# Substitutions in a minibinder against immunity protein Imm1

The target is immunity protein Imm1 from Actinopolymorpha, or possibly one domain of it.

Target sequence: MADEPERPPDRFVLAYGDGPEMAEVSNVEELDALLDRITGEARADQCPCGVHIRTEAEWDGPRMSLGIGRDFSYLTFMTWHVDGDLDPGKPTEWWCGNDRGEIPAHRGIPVQTAREAAREFVRTGDLPTNVAWADNEASP

Starting binder sequence: SMKELIKEIKELIKQAKNIEVLDFFWDDISKRLKLFYRDKGELFLFSGEDEDDFKEIINYLKEKKEKQ

Modelled complex:
């Protein structure tokens, strides 16, 4: 049996920005550095944005997103979202590419809560457990 | 239908030979279908919200499928 090297860390693909931008990370340290850079860019451009993170394997696989560039964030995972205690009083605007999007009021969460979820996703490849997930199922 | 067009896009990106598909997803924040791809080394983003947008990218992908 040949000695295999240690398997490389799982890779995660991030899609963001108005450029567009894509990047890969393999661990929490790389994730944190990249999110810090994206935060700086979003603030400099006055353009809060959504960052979409998936495992490298397939675009149909697990995927989360979070908001970067405001004093608060949001979270999605697949068809779920997080309801939050930070109430900005109205829907908030976020960008992915040149496209404006909105998050409803009552979905604001602390930035550090969203970033801890992203760290857990990069560690495990699975649904983060530090928040309570609600289904995006539309009400009539 | 939007669902049928999205399904067609998904089939076409599996067959594309002259572009590199990097990401494909529905962005529930902007309510748009997103496709990140490289064409001749340059990164592009398709972002579509309606059937006309979806038909445009379908036509593009069909052309990229046929050039091997």
């Amino acid at each position: 049996m040949a000695d295999e090297p240690e398997r490389p860390p799982d890779r995660f693909v991030l899609a963001y920005g108005d450029g567009p931008e894509m990047a890969e990370v393999s661990n929490v340290e790389e994730l944190d550095a990249l999110l810090d850079r994206i935060t700086g860019e979003a603030r400099a451009d006055q353009c809060p944005c959504g960052v979409h993170i998936r495992t490298e394997a397939e675009w149909d696989g697990p995927r989360m997103s979070l908001g970067i560039g405001r004093d608060f964030s949001y979270l999605t995972f697949m068809t779920w979202h997080v309801d939050g205690d930070l109430d900005p009083g109205k829907p908030t605007e976020w960008w992915c590419g040149n496209d404006r999007g909105e998050i409803p009021a009552h979905r604001g969460i602390p930035v550090q809560t969203a970033r801890e979820a992203a760290r857990e996703f990069v560690r495990t490849g699975d649904l983060p457990t530090n928040v309570a997930w609600a289904d995006n199922e539309a009400s009539p | 239908s939007m669902k049928e067009l999205i399904k067609e896009i998904k089939e076409l990106i599996k067959q594309a030979k002259n572009i590199e598909v990097l990401d494909f997803f529905w962005d529930d924040i902007s309510k748009r279908l997103k496709l990140f791809y490289r064409d001749k080394g340059e990164l592009f983003l398709f972002s579509g919200e309606d059937e006309d947008d979806f038909k445009e990218i379908i036509n593009y992908l069909k052309e990229k499928k046929e050039k091997q």

All structures here are predicted, and every effect on binding is computed from them rather than measured.

1. The candidate I13R/F24L/F25L/S30D underperforms the starting design in silico by a wide margin. In the starting binder, Ile13 on helix 1 and Phe24 on strand 1 both rest against target Trp59, Phe25 lies against target His52 and Arg63, and the loop residue Ser30 grazes target Asp99, Arg100 and Gly101. The candidate cannot be placed reliably on the target, so its contacts are unknown. Putting charge into a hydrophobic contact, removing aromatic rings and bringing an acid near Asp99 could each hurt, but their effects cannot be separated. The starting design remains the current lead.

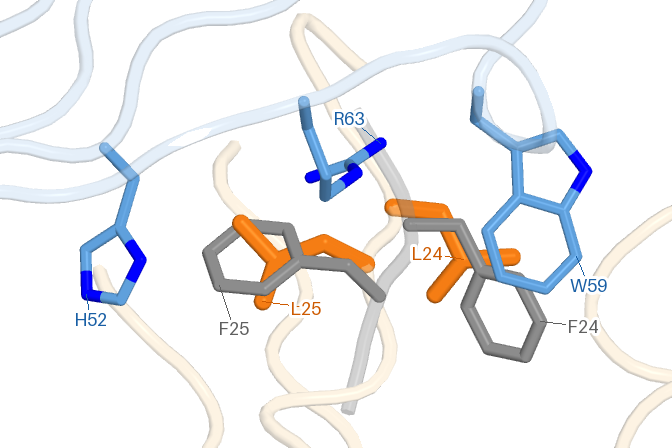
Binder substitutions F25L and F24L with target His52, Trp59 and Arg63, showing old side chains in gray, new ones in orange and target residues in blue. These views use one predicted model apiece and draw its polar contacts as dashes; the text goes by what most predictions agree on, which may be fewer bonds.

2. L22F is predicted to be harmless, but brings no gain and is not kept. Whether leucine or phenylalanine, this strand 1 residue of the binder touches target Met22 and hydrogen bonds through its backbone to target Arg54. A backbone bond does not require a particular side chain, which may explain why the larger ring makes so little difference.

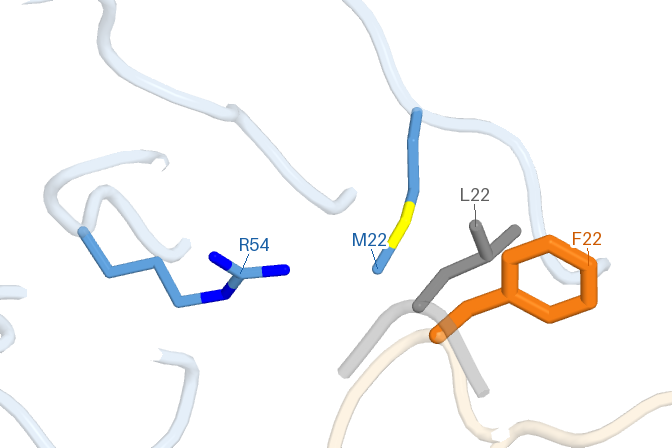
Binder substitution L22F beside target Met22 and Arg54.

3. F25S is predicted to be harmful and is dropped. The binder's phenylalanine reaches both His52 and Arg63 of the target, whereas serine touches only Arg63. A broad, flat ring is a good partner for histidine and arginine side chains, and serine probably covers too little of them. Farther away, binder Ile29 loses its backbone hydrogen bond with target Glu102, and the salt bridge to target Asp60 passes from binder Lys10 to Lys14.

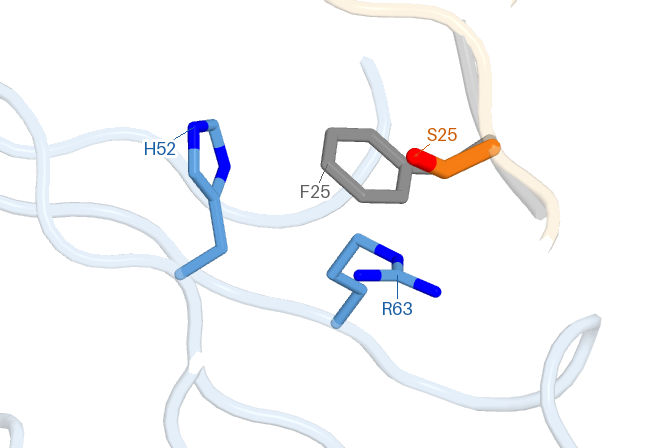
Binder substitution F25S with target His52 and Arg63.

4. With K10L/D27N/F44D/S47A, the binder severely underperforms in silico, and the current lead stands. The original binder residues supply a salt bridge from Lys10 to target Asp60, a contact from Asp27 to target His52 and a hydrogen bond from Ser47 to target Asp99, while Phe44 only brushes target Pro20. No dependable model of the new complex emerges. Leucine and alanine side chains cannot make those polar bonds, and an aspartate in place of phenylalanine might unsettle strand 3, but no single substitution can be blamed.

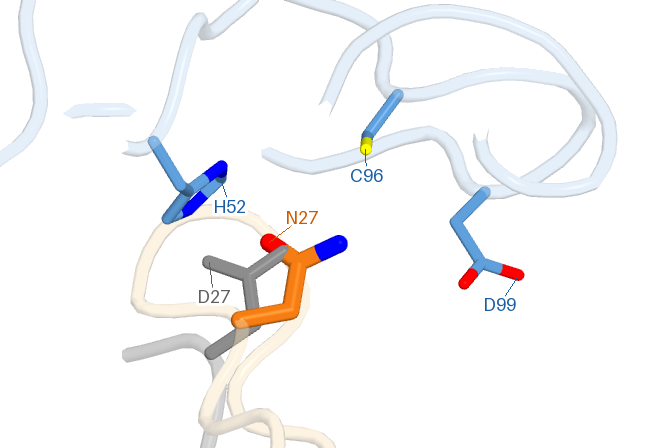
Binder substitution D27N near target His52, Cys96 and Asp99.

5. D28E performs on a par with the current lead in silico and is not adopted. Either acid at this binder loop position makes only glancing contact with target Asn136, so extra length with the same charge seems to offer nothing. The salt bridge from binder Lys10 to target Asp60 disappears without evident cost, suggesting that it contributes little.

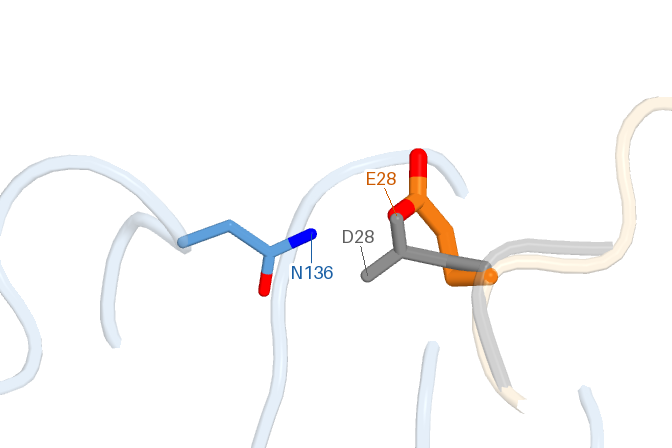
Binder substitution D28E next to target Asn136.

6. D23S underperforms in silico and is set aside. From strand 1, binder Asp23 forms salt bridges with both Arg54 and Arg63 of the target. Serine manages a hydrogen bond to Arg54 but has no charge to offer either arginine. The likely lesson is that this positive patch favors a carboxylate over a side chain that is merely polar.

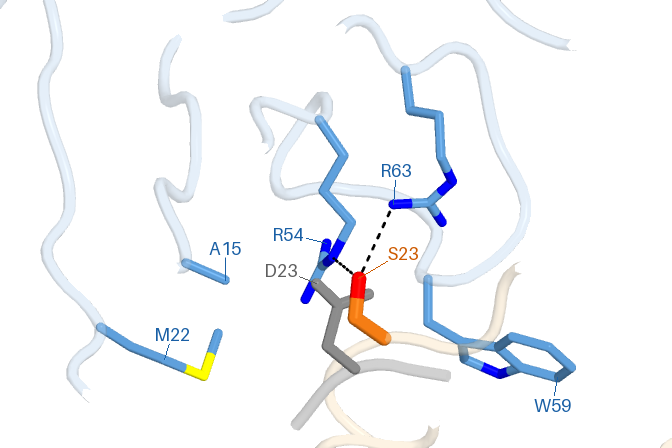
Binder substitution D23S among target residues including Met22, Arg54 and Arg63.

7. F36M is predicted to be helpful, and this candidate becomes the current lead. On strand 2, binder Phe36 lies against target Ala15, Pro20 and Met22, and methionine keeps the latter two contacts. Along helix 1, binder Lys3 and Ile6 now meet target Pro140, and Lys10 gains contact with target Trp59 while losing its salt bridge to Asp60. A flexible hydrophobic side chain may let the binder settle differently, although the contacts at position 36 alone do not explain the gain.

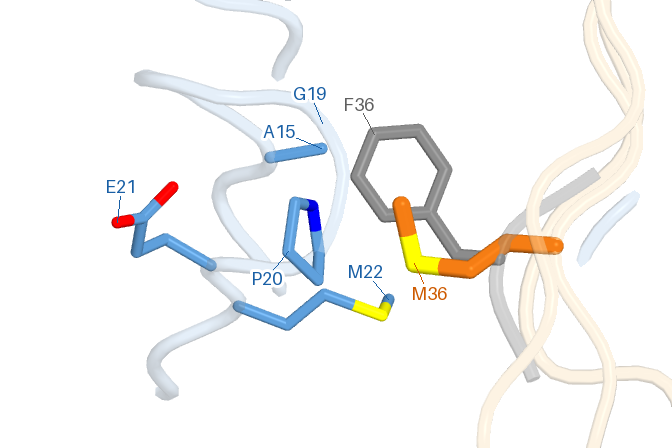
Binder substitution F36M with target residues including Ala15, Pro20 and Met22.

8. The combination K14R/F24L/I29V/S30T outperforms the current lead in silico, and all four substitutions are carried forward. Binder Arg14 preserves the lysine's contact with target Trp59 and its salt bridge to Asp60, and binder Leu24 still touches Trp59. The clearer changes are in the binder's loop. Val29 keeps the contacts with target Tyr74, Gly101 and Ile103 and makes a backbone hydrogen bond with Glu102 that the preceding lead lacks. Thr30 sits against target Asp99, Arg100 and Gly101, which serine only skims. A closer loop fit is a plausible explanation, though the credit belongs to the group. F24L, also present in candidate 1, is evidently tolerable in this company.

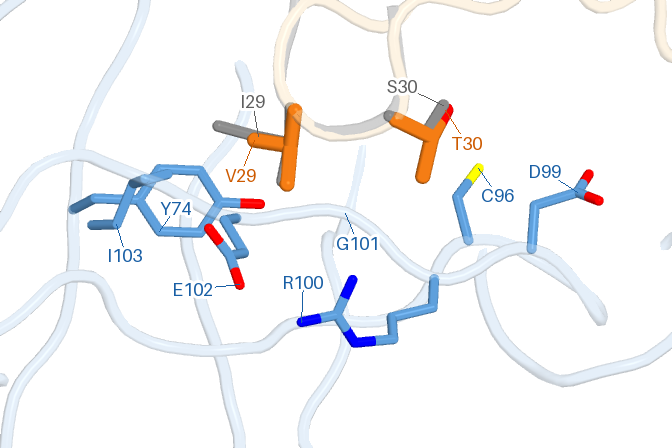
Binder substitutions I29V and S30T with target Tyr74, Cys96 and the stretch from Asp99 to Ile103.

9. M36Y comes out about level in silico, so the current lead keeps methionine. The binder's tyrosine retains target Pro20 and Met22 and also reaches Ala15, as phenylalanine does. Elsewhere, binder Leu22 gains a backbone hydrogen bond to target Trp59, but binder Lys10 and Arg14 lose touch with that tryptophan, and Arg14 gives up its salt bridge to target Asp60. These gains and losses may roughly cancel.

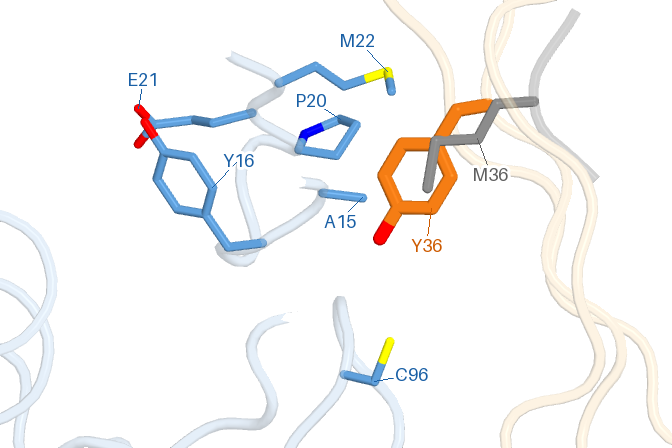
Binder substitution M36Y with target residues including Ala15, Pro20 and Met22.

10. I13L outperforms in silico and is taken into the current lead. Both isomers at this binder position on helix 1 lie against target Trp59, and no new contact appears. In fact, binder Asp23 and Asp27 lose close packing with target Arg54 and His52, respectively, so the contacts do not account for the result. Leucine generally suits a helix better than the beta-branched isoleucine, and its shape may also fit the tryptophan ring better.

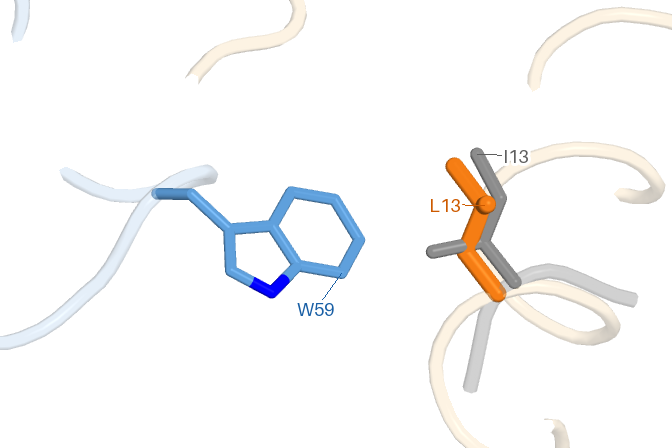
Binder substitution I13L beside target Trp59.

11. Together, M2K/M36Y/L45I are predicted to be helpful, and all three enter the current lead. Binder Lys2 rests on target Pro140, which methionine hardly reaches. Binder Tyr36 keeps target Pro20 but not Met22, and Ile45 on strand 3 touches Pro20 just as leucine does. Binder Asp27 also regains its packing against target His52 and hydrogen bonds to it. Since M36Y alone is neutral in candidate 9, the benefit may come from the other substitutions or from the way they combine in this background.

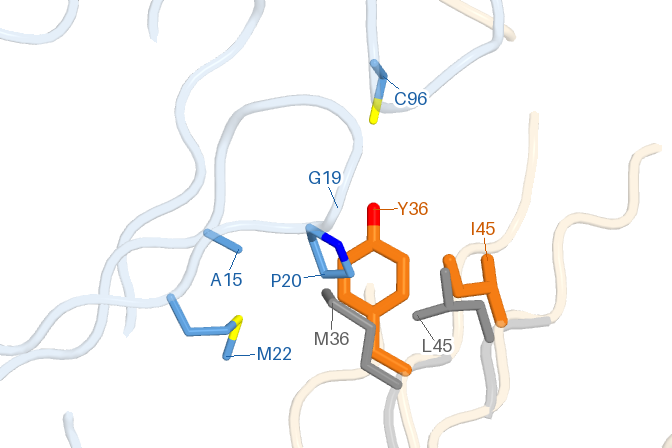
Binder substitutions M36Y and L45I around target Pro20, with Ala15 and Met22 also shown.

12. L24Q/F25E/D27V/S47V is predicted to be very harmful and goes no further. In the current lead, binder Leu24 touches target Trp59, Phe25 covers target His52, Arg63 and Cys96, and binder Asp27 and Ser47 hydrogen bond to target His52 and Asp99, respectively. The candidate has no trustworthy bound arrangement to inspect. It turns two hydrophobic residues polar and two hydrogen-bonding residues hydrophobic, which probably spoils the chemical match at several places at once.

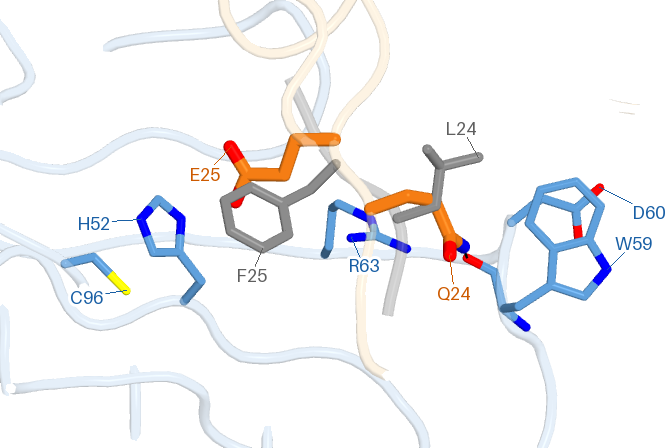
Binder substitutions F25E and L24Q with target residues including His52, Trp59 and Arg63.

13. The candidate V21T/F25N/S47A underperforms heavily in silico, leaving the current lead in place. Binder Thr21 preserves valine's contact with target Trp59. Binder Asn25 hydrogen bonds to target His52 and Arg63 but loses the ring's packing against His52 and Cys96, and binder Ala47 cannot hydrogen bond to target Asp99. Binder Val29 also packs less extensively. Read alongside F25S, this suggests that small polar groups are poor replacements for the ring, although the other two substitutions may share the blame.

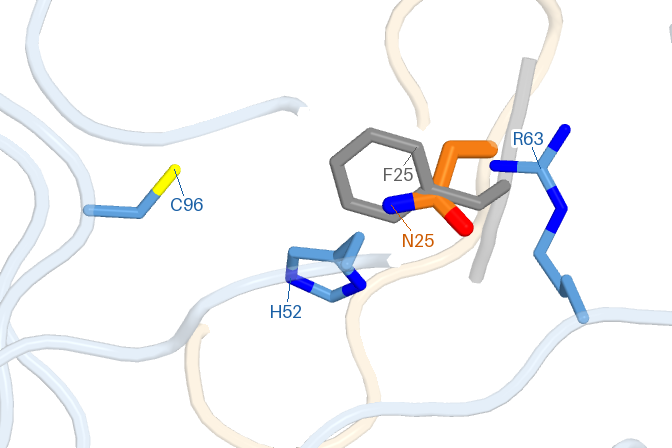
Binder substitution F25N with target His52, Arg63 and Cys96.

14. L24I is predicted to be harmless, with no advantage that would displace the current lead. Like leucine, the binder's isoleucine touches target Trp59 and forms a backbone hydrogen bond to target Arg63. Binder Lys10 gains a salt bridge to target Asp60, while binder Lys2 slips off target Pro140. Position 24 appears to accept more than one hydrophobic shape.

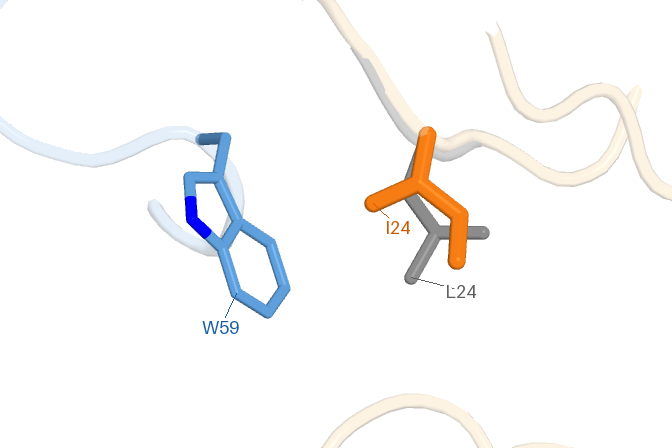
Binder substitution L24I next to target Trp59.

15. S47E underperforms in silico by a large margin and is discarded. On strand 3, binder Ser47 hydrogen bonds to target Asp99, and glutamate replaces that bond with a negative charge close to the same carboxylate. Binder Arg32 loses its packing against Asp99, binder Ile45 leaves target Pro20, and binder Lys31 ends up near the likewise positive target Arg107. Repulsion at Asp99 is the most likely cause, perhaps compounded by the longer side chain.

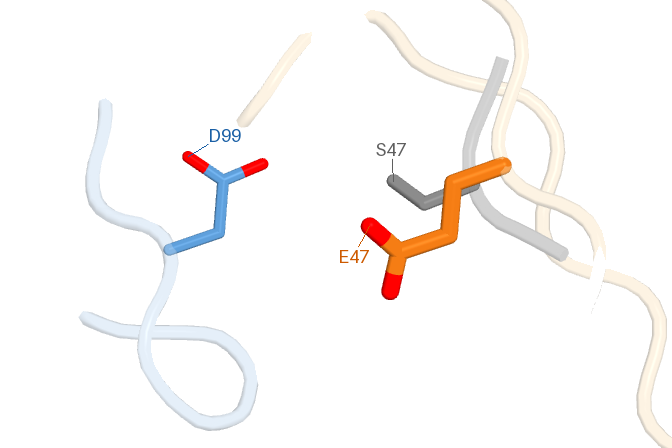
Binder substitution S47E beside target Asp99.

16. R14K/V29I/T30S is predicted to be harmful, so the current lead is retained. Binder Lys14 makes the same contacts as arginine. Binder Ile29 gains target Trp95 but loses Glu102, including the backbone hydrogen bond, and binder Ser30 keeps target Asp99 but loses Arg100. Binder Asp27 also parts from target His52. This candidate reverses three substitutions from candidate 8 while keeping Leu24, which supports the value of that trio. The contacts point toward the loop, without distinguishing position 29 from 30.

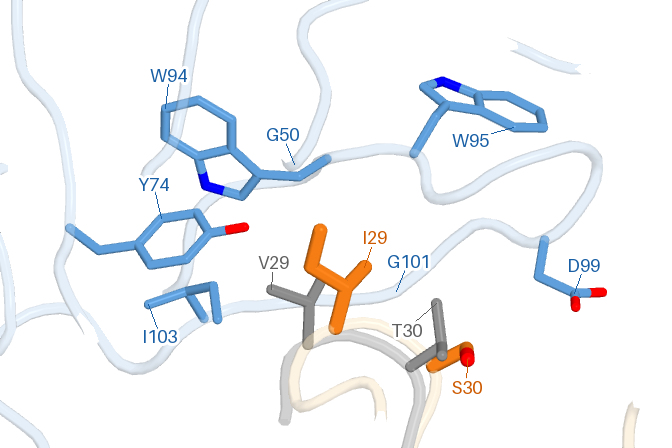
Binder substitutions V29I and T30S with target residues including Tyr74, Trp94, Trp95, Asp99 and Ile103.

The best design overall is candidate 11, which carries M2K/I13L/K14R/F24L/I29V/S30T/F36Y/L45I relative to the start. It far outperforms the starting design in silico, and its interface is predicted with confidence.

Final binder sequence: SKKELIKEIKELLRQAKNIEVLDLFWDDVTKRLKLYYRDKGELFIFSGEDEDDFKEIINYLKEKKEKQ

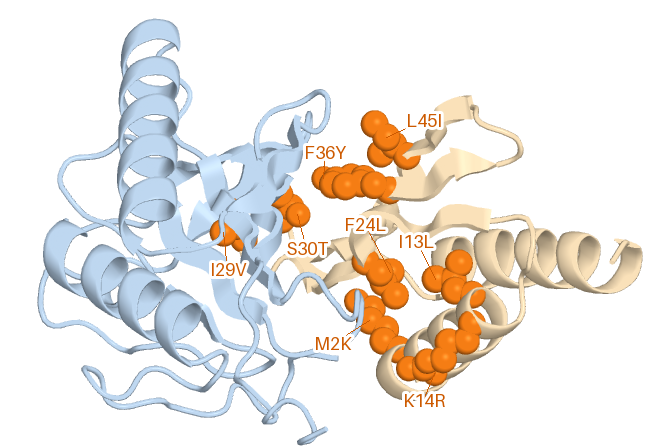
The whole final complex, with the target in pale blue, the binder in pale orange and side chains that differ from the start as orange spheres.

The predictions favor a binder whose strand 1 combines acidic and hydrophobic side chains. The best-supported choices are Asp23, pairing with target Arg54 and Arg63, and the aromatic Phe25, covering target His52, Arg63 and Cys96. Binder Asp27 adds a hydrogen bond to His52, though it is never tested alone. Around target Trp59, the models favor hydrophobic residues at binder positions 13, 21 and 24, with leucine preferred to isoleucine at 13 and either acceptable at 24.

In the binder's loop, the predictions favor Val29 and Thr30 against the target stretch from Asp99 to Ile103, as a set with Arg14 on helix 1. Target Asp99 is met by the positive charges of binder Arg32 and Lys34 and the small hydrogen bond donor Ser47. Target Pro20 takes nonpolar surface from binder positions 36 and 45, where the exact side chain seems more negotiable. The changes predicted to weaken binding, and so to be avoided, are an acid at position 47, a small polar residue at 25, loss of the charge at 23, and several simultaneous swaps between polar and hydrophobic residues at the interface.